# Variants of a nanobody designed against RelE

The target was RelE, the mRNA-degrading endonuclease of the RelBE toxin-antitoxin system.

Target sequence: MSEWDWELTDTARRDFDGLDEHARDRIASKLNEIVTDEWRDPPDHLEPLQGTPHQKLRVGPFRLGCRTDRTEHVLYVLRIRKRGGDAYRSDDD

Starting nanobody, numbered sequentially: EVQLVESGGGLVQPGGSLTLSCAASGSLSRFLLMAWYRQAPGKKRELVAEIFDSGGTVYMDSVKGRFTISRDNAKNSVYLQMNSLRAEDTAVYYCAAIEIDSDGLVFTHWGQGTLVTVSS

Predicted starting complex, target first:
């Protein structure tokens, strides 16, 4: 059984610390779910980016730039941004 | 605009060592990560090693334990120490500075490359 952890880089830590408590809790909960999933390793939870080994994770209105290390079993979060330019789907309020 | 200049390539015997250097024209702190890529004749360019602004590193499997990426922010430089070199390490090595925007688009700034030839 693989034991995965997640880490924030310096940039991602600053991004994370700038979020309100609800957003921080939501993001941390999703990351914890991903690294403890018995059925799928973290890379299988992430959207691949074209032309690079980096990945993307969506958590509500937020998008996380990510990089996984399958040897060391670490999910690195490189950046956290609120979705730019996209209209809210199915939410008329 | 950032400019990246690689140096340190050359001819080396199998089992030998080389240190590649990459000098940036500006501060490395503006980038999420720095990386070394390589491209052998007839093959796709592949990621060799990367180093994040936190100092965390990721290596491709075939170089782990033999190559070490490092950075010196005071000198705006990134290095790749290559030990126990093999013929399959022969390639042009490129320094890269990488940004990822909020939509997941990757912006890569490339150097011109430095040739490493491993041959007896």
């Amino acid at each position: 059984m693989s034991e995965w952890d997640w880490e924030l880089t310096d940039t991602a830590r600053r991004d994370f610390d700038g979020l309100d408590e609800h957003a921080r809790d939501r993001i941390a909960s999703k990351l914890n779910e991903i690294v403890t999933d018995e059925w799928r390793d973290p890379p299988d939870h992430l959207e691949p980016l074209q032309g690079t080994p980096h990945q993307k994770l969506r958590v509500g209105p937020f998008r996380l730039g990510c990089r996984t290390d399958r040897t060391e079993h670490v999910l690195y979060v490189l950046r956290i941004r609120k979705r730019g330019g996209d209209a809210y789907r199915s939410d008329d309020d | 605009e950032v400019q990246l200049v690689e140096s340190g390539g050359g001819l080396v015997q199998p089992g030998g060592s080389l240190t590649l250097s990459c000098a940036a024209s500006g501060s490395l702190s503006r980038f999420l990560l720095m990386a070394w890529y390589r491209q052998a004749p007839g093959k796709k360019r592949e990621l060799v090693a990367e180093i994040f602004d936190s100092g965390g590193t990721v290596y491709m499997d075939s170089v782990k334990g033999r190559f070490t990426i490092s950075r010196d922010n005071a000198k705006n430089s990134v290095y790749l120490q290559m030990n126990s070199l093999r013929a399959e390490d022969t390639a042009v090595y490129y320094c890269a500075a990488i940004e990822i925007d909020s939509d997941g688009l990757v912006f890569t700034h490339w150097g011109q490359g430095t040739l490493v030839t491993v041959s007896s």

All structures, and all gains, losses or ties in binding, were computed rather than measured.

## 1. E50N+G56V

In the binder's CDR2, E50 formed a salt bridge with target R67 and a hydrogen bond with target H54, while G56 grazed target Y76. In the mutant, predicted binding was greatly diminished. No reliable pose emerged. Losing the charge pair was a plausible cause, although neither mutation was tested alone.

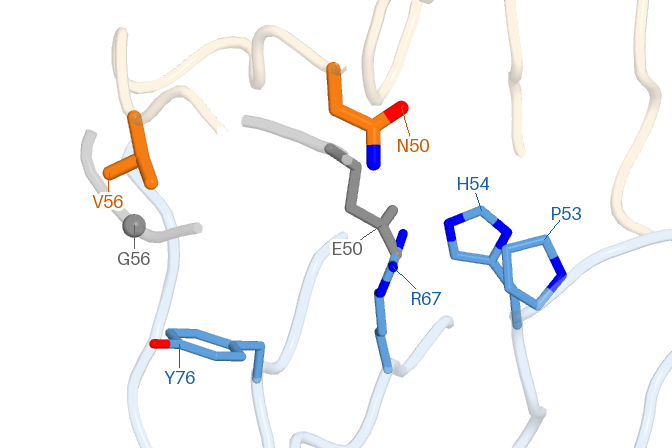
E50N+G56V, with old side chains in gray, new ones in orange and target P53, H54, R67 and Y76 in blue. In every panel, a dashed line is a polar contact in that particular model; a bond that most other predictions lack is treated as absent in the text.

## 2. T57Q

CDR2 residue T57 only brushed target D69 and Y76. T57Q was expected to leave binding about as it was. Glutamine remained equally peripheral and was not retained.

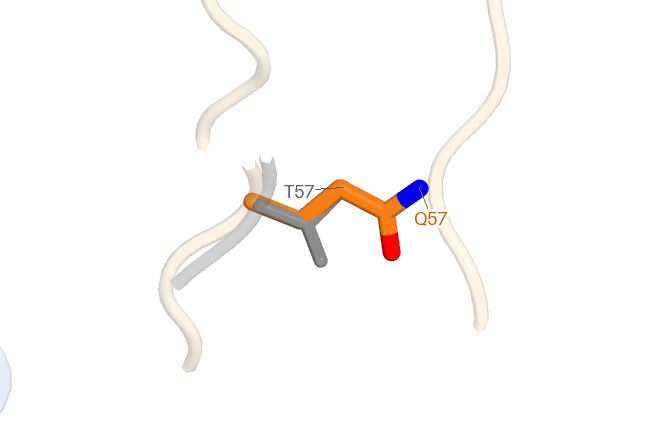
T57Q, with no target residue near enough to draw.

## 3. F52I+V58Y

In CDR2, F52 lay against target T9, R67, Y76 and L78, and V58 against target R67, D69 and Y76. The prediction for this pair was a probable large loss in affinity. The binder could not be placed with confidence. Shrinking one side chain, enlarging the other, or both may have spoiled the fit against the target's strands.

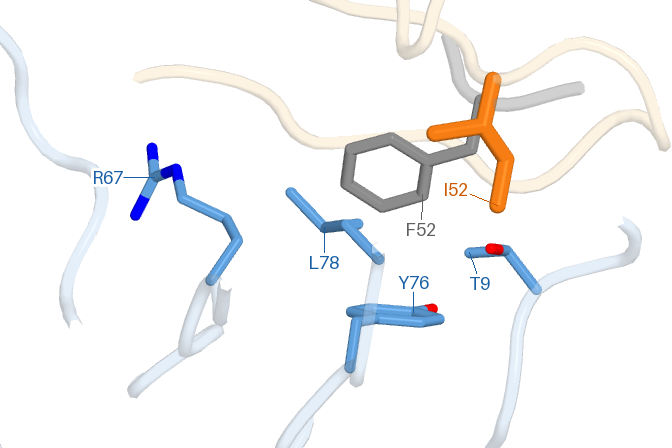
F52I, overlaid on the parent's pose, with target T9, R67, Y76 and L78.

## 4. E50I+G104A

Binder E50 engaged target H54 and R67, whereas G104 in CDR3 scarcely reached target L49. When assessed, the variant was predicted to bind far less strongly than the parent sequence. Its pose was uncertain. Both variants lacking E50 thus fared badly, suggesting a need for the carboxylate, though each carried a second mutation.

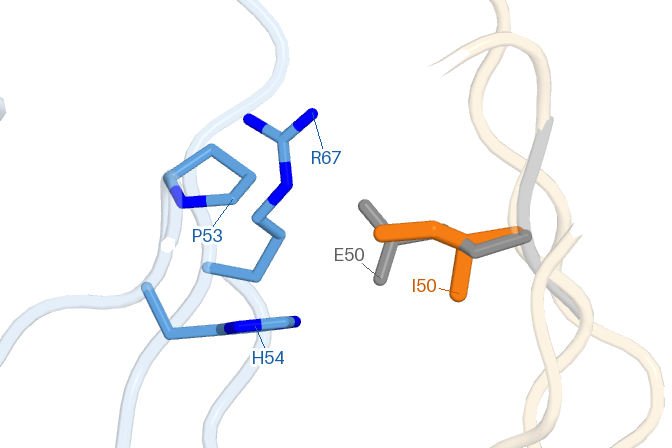
E50I, overlaid on the parent's pose, with target P53, H54 and R67.

## 5. D53Y+S102G

D53 in CDR2 hydrogen-bonded to the backbone of target D10 and T11 and to the T11 side chain; S102 in CDR3 rested on target R81. Carrying both mutations, the binder was modelled to bind much worse than the parent sequence. No dependable complex was obtained. Aspartate suits the exposed backbone amides at the start of a helix, a role tyrosine probably could not fill, but S102G may also have contributed.

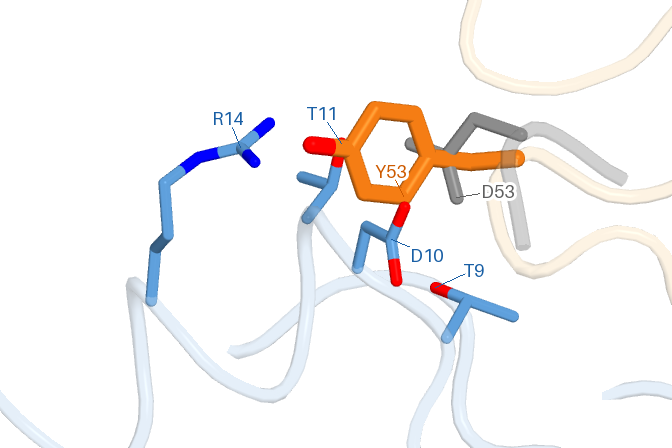
D53Y, overlaid on the parent's pose, with target T9, D10, T11 and R14.

## 6. L32V

L32 in CDR1 contacted target T11 and R79. The mutant's computed binding was diminished. Valine kept only the T11 contact, while binder I100 picked up R79 through packing and a backbone hydrogen bond. These additions apparently did not make up for the shorter reach.

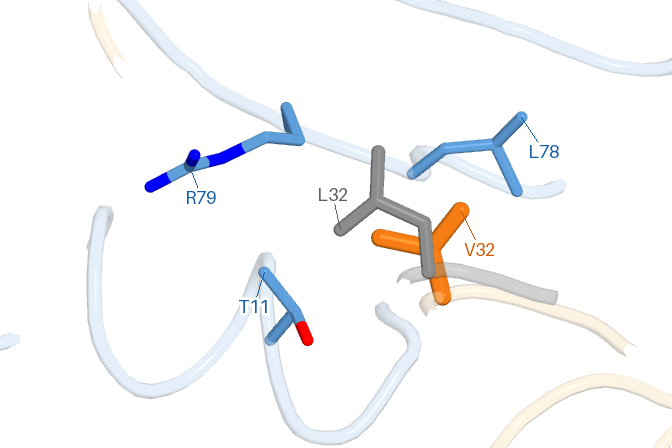
L32V with target T11, L78 and R79.

## 7. F52W

The ring of binder F52 sat among target T9, R67, Y76 and L78. F52W was expected to weaken binding severely. The variant had no trustworthy pose, so the reason could only be inferred: tryptophan, though also aromatic, was probably too bulky.

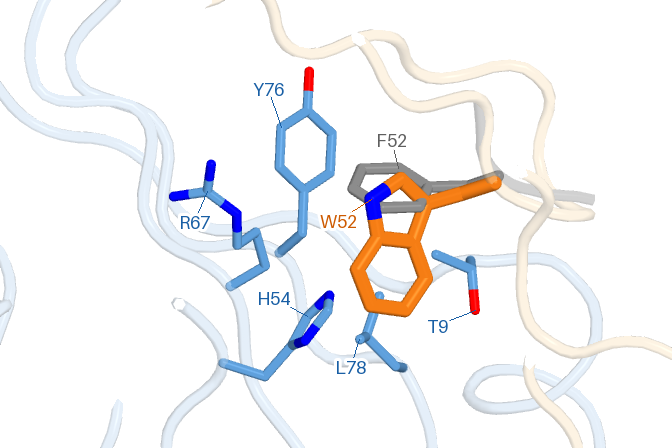
F52W, overlaid on the parent's pose, with target T9, H54, R67, Y76 and L78.

## 8. L33I

L33 in CDR1 leaned on target H54. The calculations indicated a probable large gain in affinity for L33I. Isoleucine itself only skimmed target H54 and L78, but neighboring binder L32 exchanged target R79 for T9 and L78. The β-branched side chain may have reseated the loop, although the contacts hardly explained so large an effect. This variant became the parent sequence.

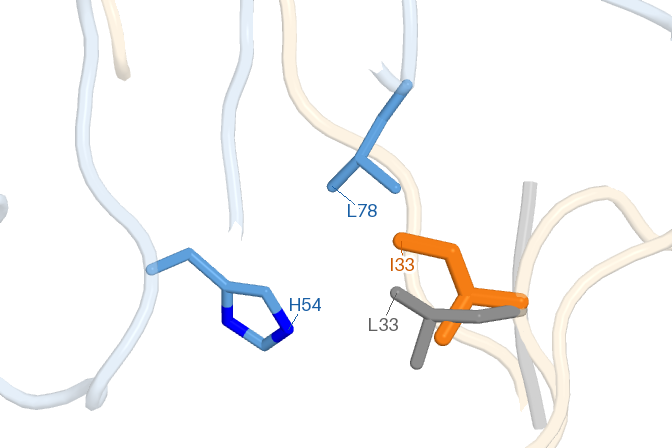
L33I with target H54 and L78.

## 9. V58F

Binder V58 occupied the patch around target R67 and Y76. On assessment, V58F was predicted to bind far less strongly than the parent sequence. Phenylalanine packed against target R67 and D69 but not Y76. Binder L32 and I33 gained target R79 and H54, respectively, while binder L32 lost target T9 and framework L47 lost target P53. The ring probably displaced the binder, consistent with the variant containing V58Y.

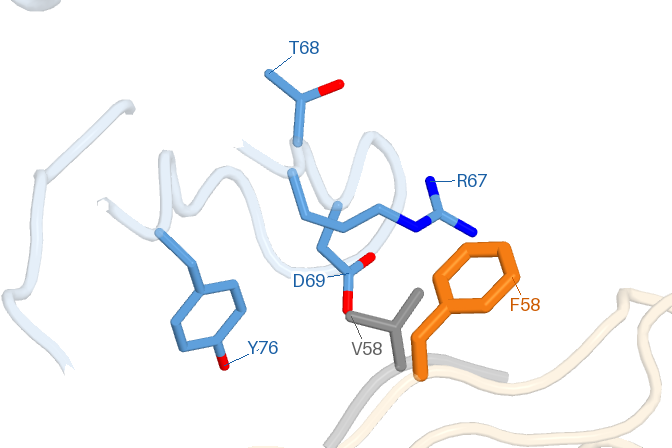
V58F with target R67, T68, D69 and Y76.

## 10. I100D

I100 in CDR3 lay against target H54. Carrying I100D, the binder was predicted to bind better than the parent sequence. Aspartate formed a salt bridge with R14 on a target helix, binder S102 traded target R81 for a backbone hydrogen bond to target R79, and binder I33 and L105 gained packing. An acid likely suited this arginine-rich surface. I100D was carried forward.

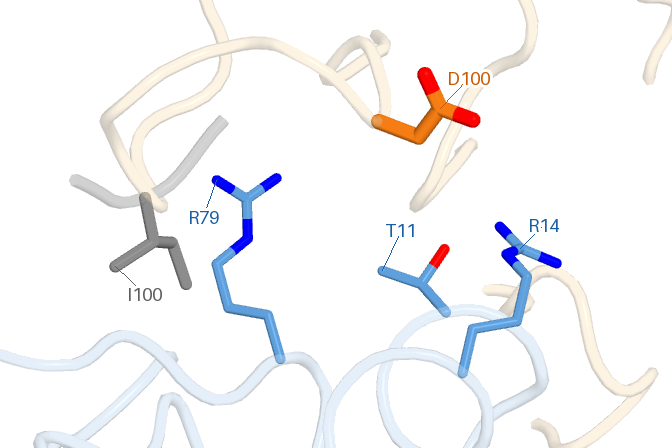
I100D, with the old binder overlaid on the new pose, beside target T11, R14 and R79.

## 11. D100T

Binder D100 was paired with target R14. In the threonine mutant, modelled binding was sharply diminished. T100 made only glancing contact with target R79 and R81, binder S102 lost its hydrogen bond, and binder L32 and I33 lost some packing. The salt bridge may therefore have helped position both loops.

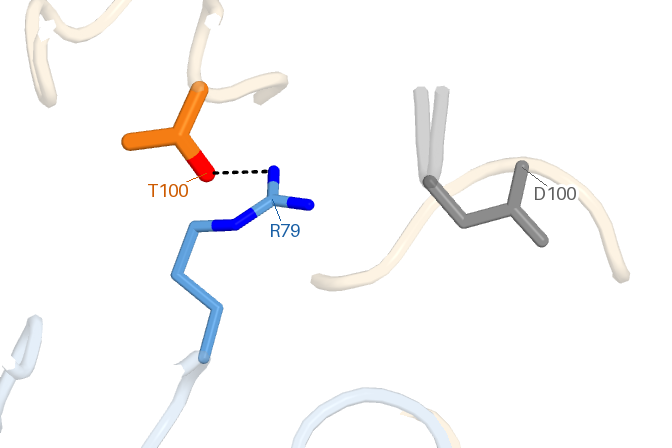
D100T, with the old binder overlaid on the new pose, beside target R79.

## 12. S54N+G104S

S54 in CDR2 rested on target T9, and G104 in CDR3 grazed target R79. The pair was expected to improve binding. N54 kept the T9 contact and added a hydrogen bond to the backbone of target L8, whereas S104 lightly touched target L49 and T52. The longer amide side chain offered a plausible explanation, but the two contributions were not separated. Both mutations entered the parent sequence.

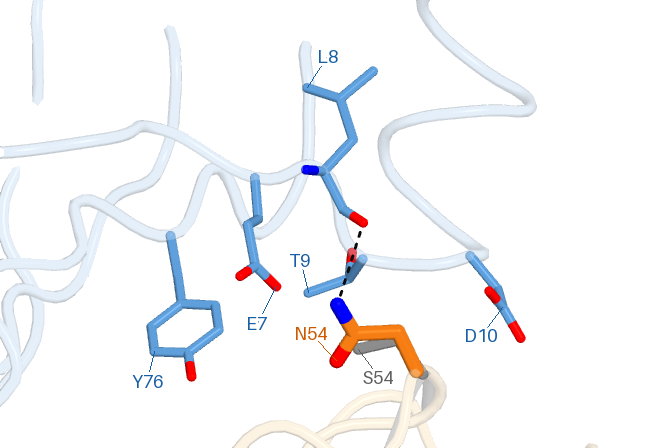
S54N with target E7, L8, T9, D10 and Y76.

## 13. F52Q

Binder F52 still contacted target T9, R67, Y76 and L78. The computed verdict on F52Q was a probable loss in affinity. Glutamine retained all but R67, against which binder E50 now packed, and binder L105 lost target L78. A flexible polar chain apparently fitted here but covered the surface less well than a phenyl ring.

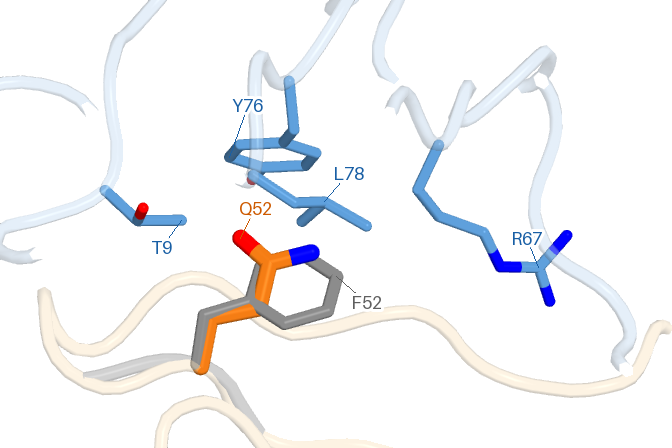
F52Q with target T9, R67, Y76 and L78.

## 14. D100F

Binder D100 now combined its salt bridge to target R14 with a backbone hydrogen bond to target R79. The D100F variant was computed to bind less strongly than the parent sequence. The backbone bond survived, but the salt bridge did not. Isoleucine, threonine and phenylalanine all trailed aspartate, pointing to charge more than size.

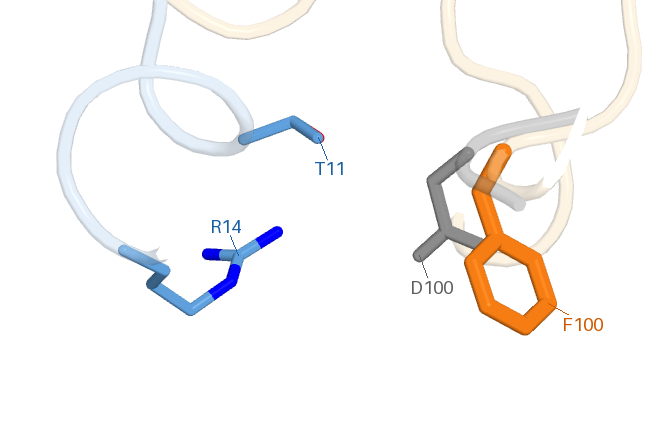
D100F with target T11 and R14.

## 15. V106M

V106 in CDR3 skirted the target loop at Q50, G51 and T52. Carrying V106M, the binder was predicted to bind much like the parent sequence. Methionine settled against target T52, seemingly too marginal a contact to matter, and was not kept.

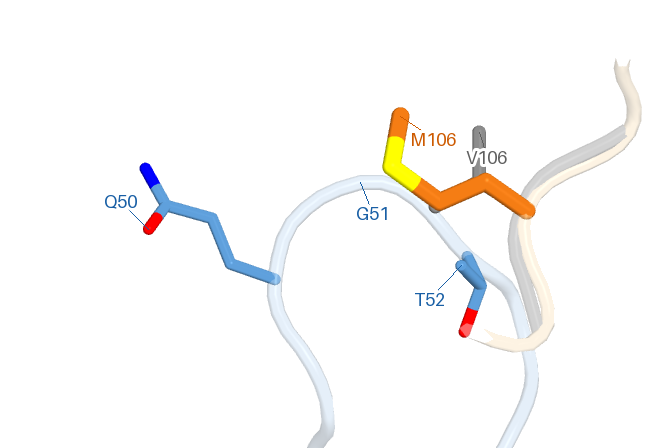
V106M with target Q50, G51 and T52.

## 16. T57K

Binder T57 remained at the fringe of target D69 and Y76. In the lysine mutant, predicted binding was essentially preserved. K57 stayed just as loosely engaged, with no salt bridge to target D69, and binder L105 lost packing against target H54 without evident cost. As with glutamine, the side chain probably contributed little, and the parent sequence was unchanged.

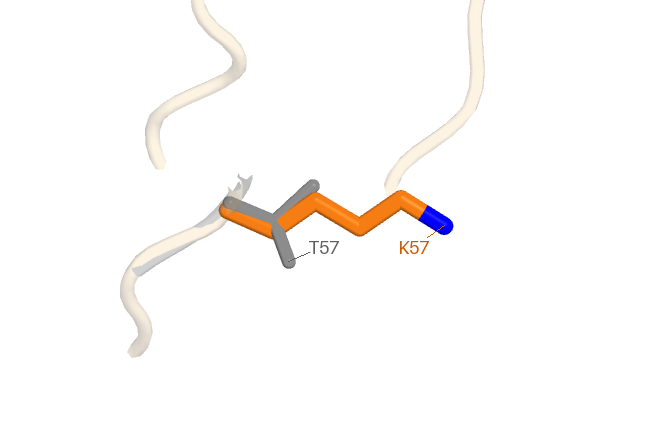
T57K, with no target residue near enough to draw.

## The best design and what RelE favors

The best design carried L33I+S54N+I100D+G104S. It had a confidently modelled interface and was predicted to bind far better than the starting nanobody.

Final sequence: EVQLVESGGGLVQPGGSLTLSCAASGSLSRFLIMAWYRQAPGKKRELVAEIFDNGGTVYMDSVKGRFTISRDNAKNSVYLQMNSLRAEDTAVYYCAAIEDDSDSLVFTHWGQGTLVTVSS

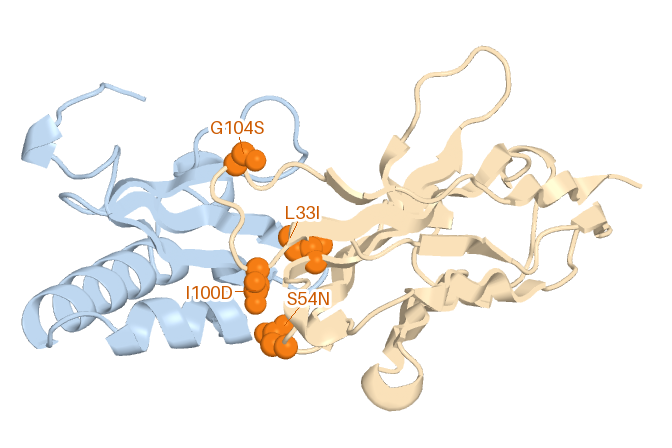
The final complex, with RelE in pale blue, the binder in pale orange and side chains differing from the start as orange spheres.

The predictions favored acidic binder residues around a closely fitted hydrophobic center. Aspartate was preferred at position 100, facing target R14. Binder E50, paired with target R67, and binder D53, at the start of a target helix, also appeared important, though only double mutants probed them. In the center, the models preferred binder L32, I33, F52 and a compact V58, which together covered target T9, T11, H54, R67, Y76 and L78. Binder N54 and S104 were favored as a pair.

Several modelled contacts were never tested. These included salt bridges from binder K64 and D103 to target D69 and R81, respectively, and the packing of binder L105 and F107 around target H54.

The predictions argued against removing the acids at binder positions 50, 53 and 100, shortening L32, replacing F52 with a larger or polar residue, or placing an aromatic ring at position 58. Binder positions 57 and 106 tolerated the substitutions tried but offered no predicted gain.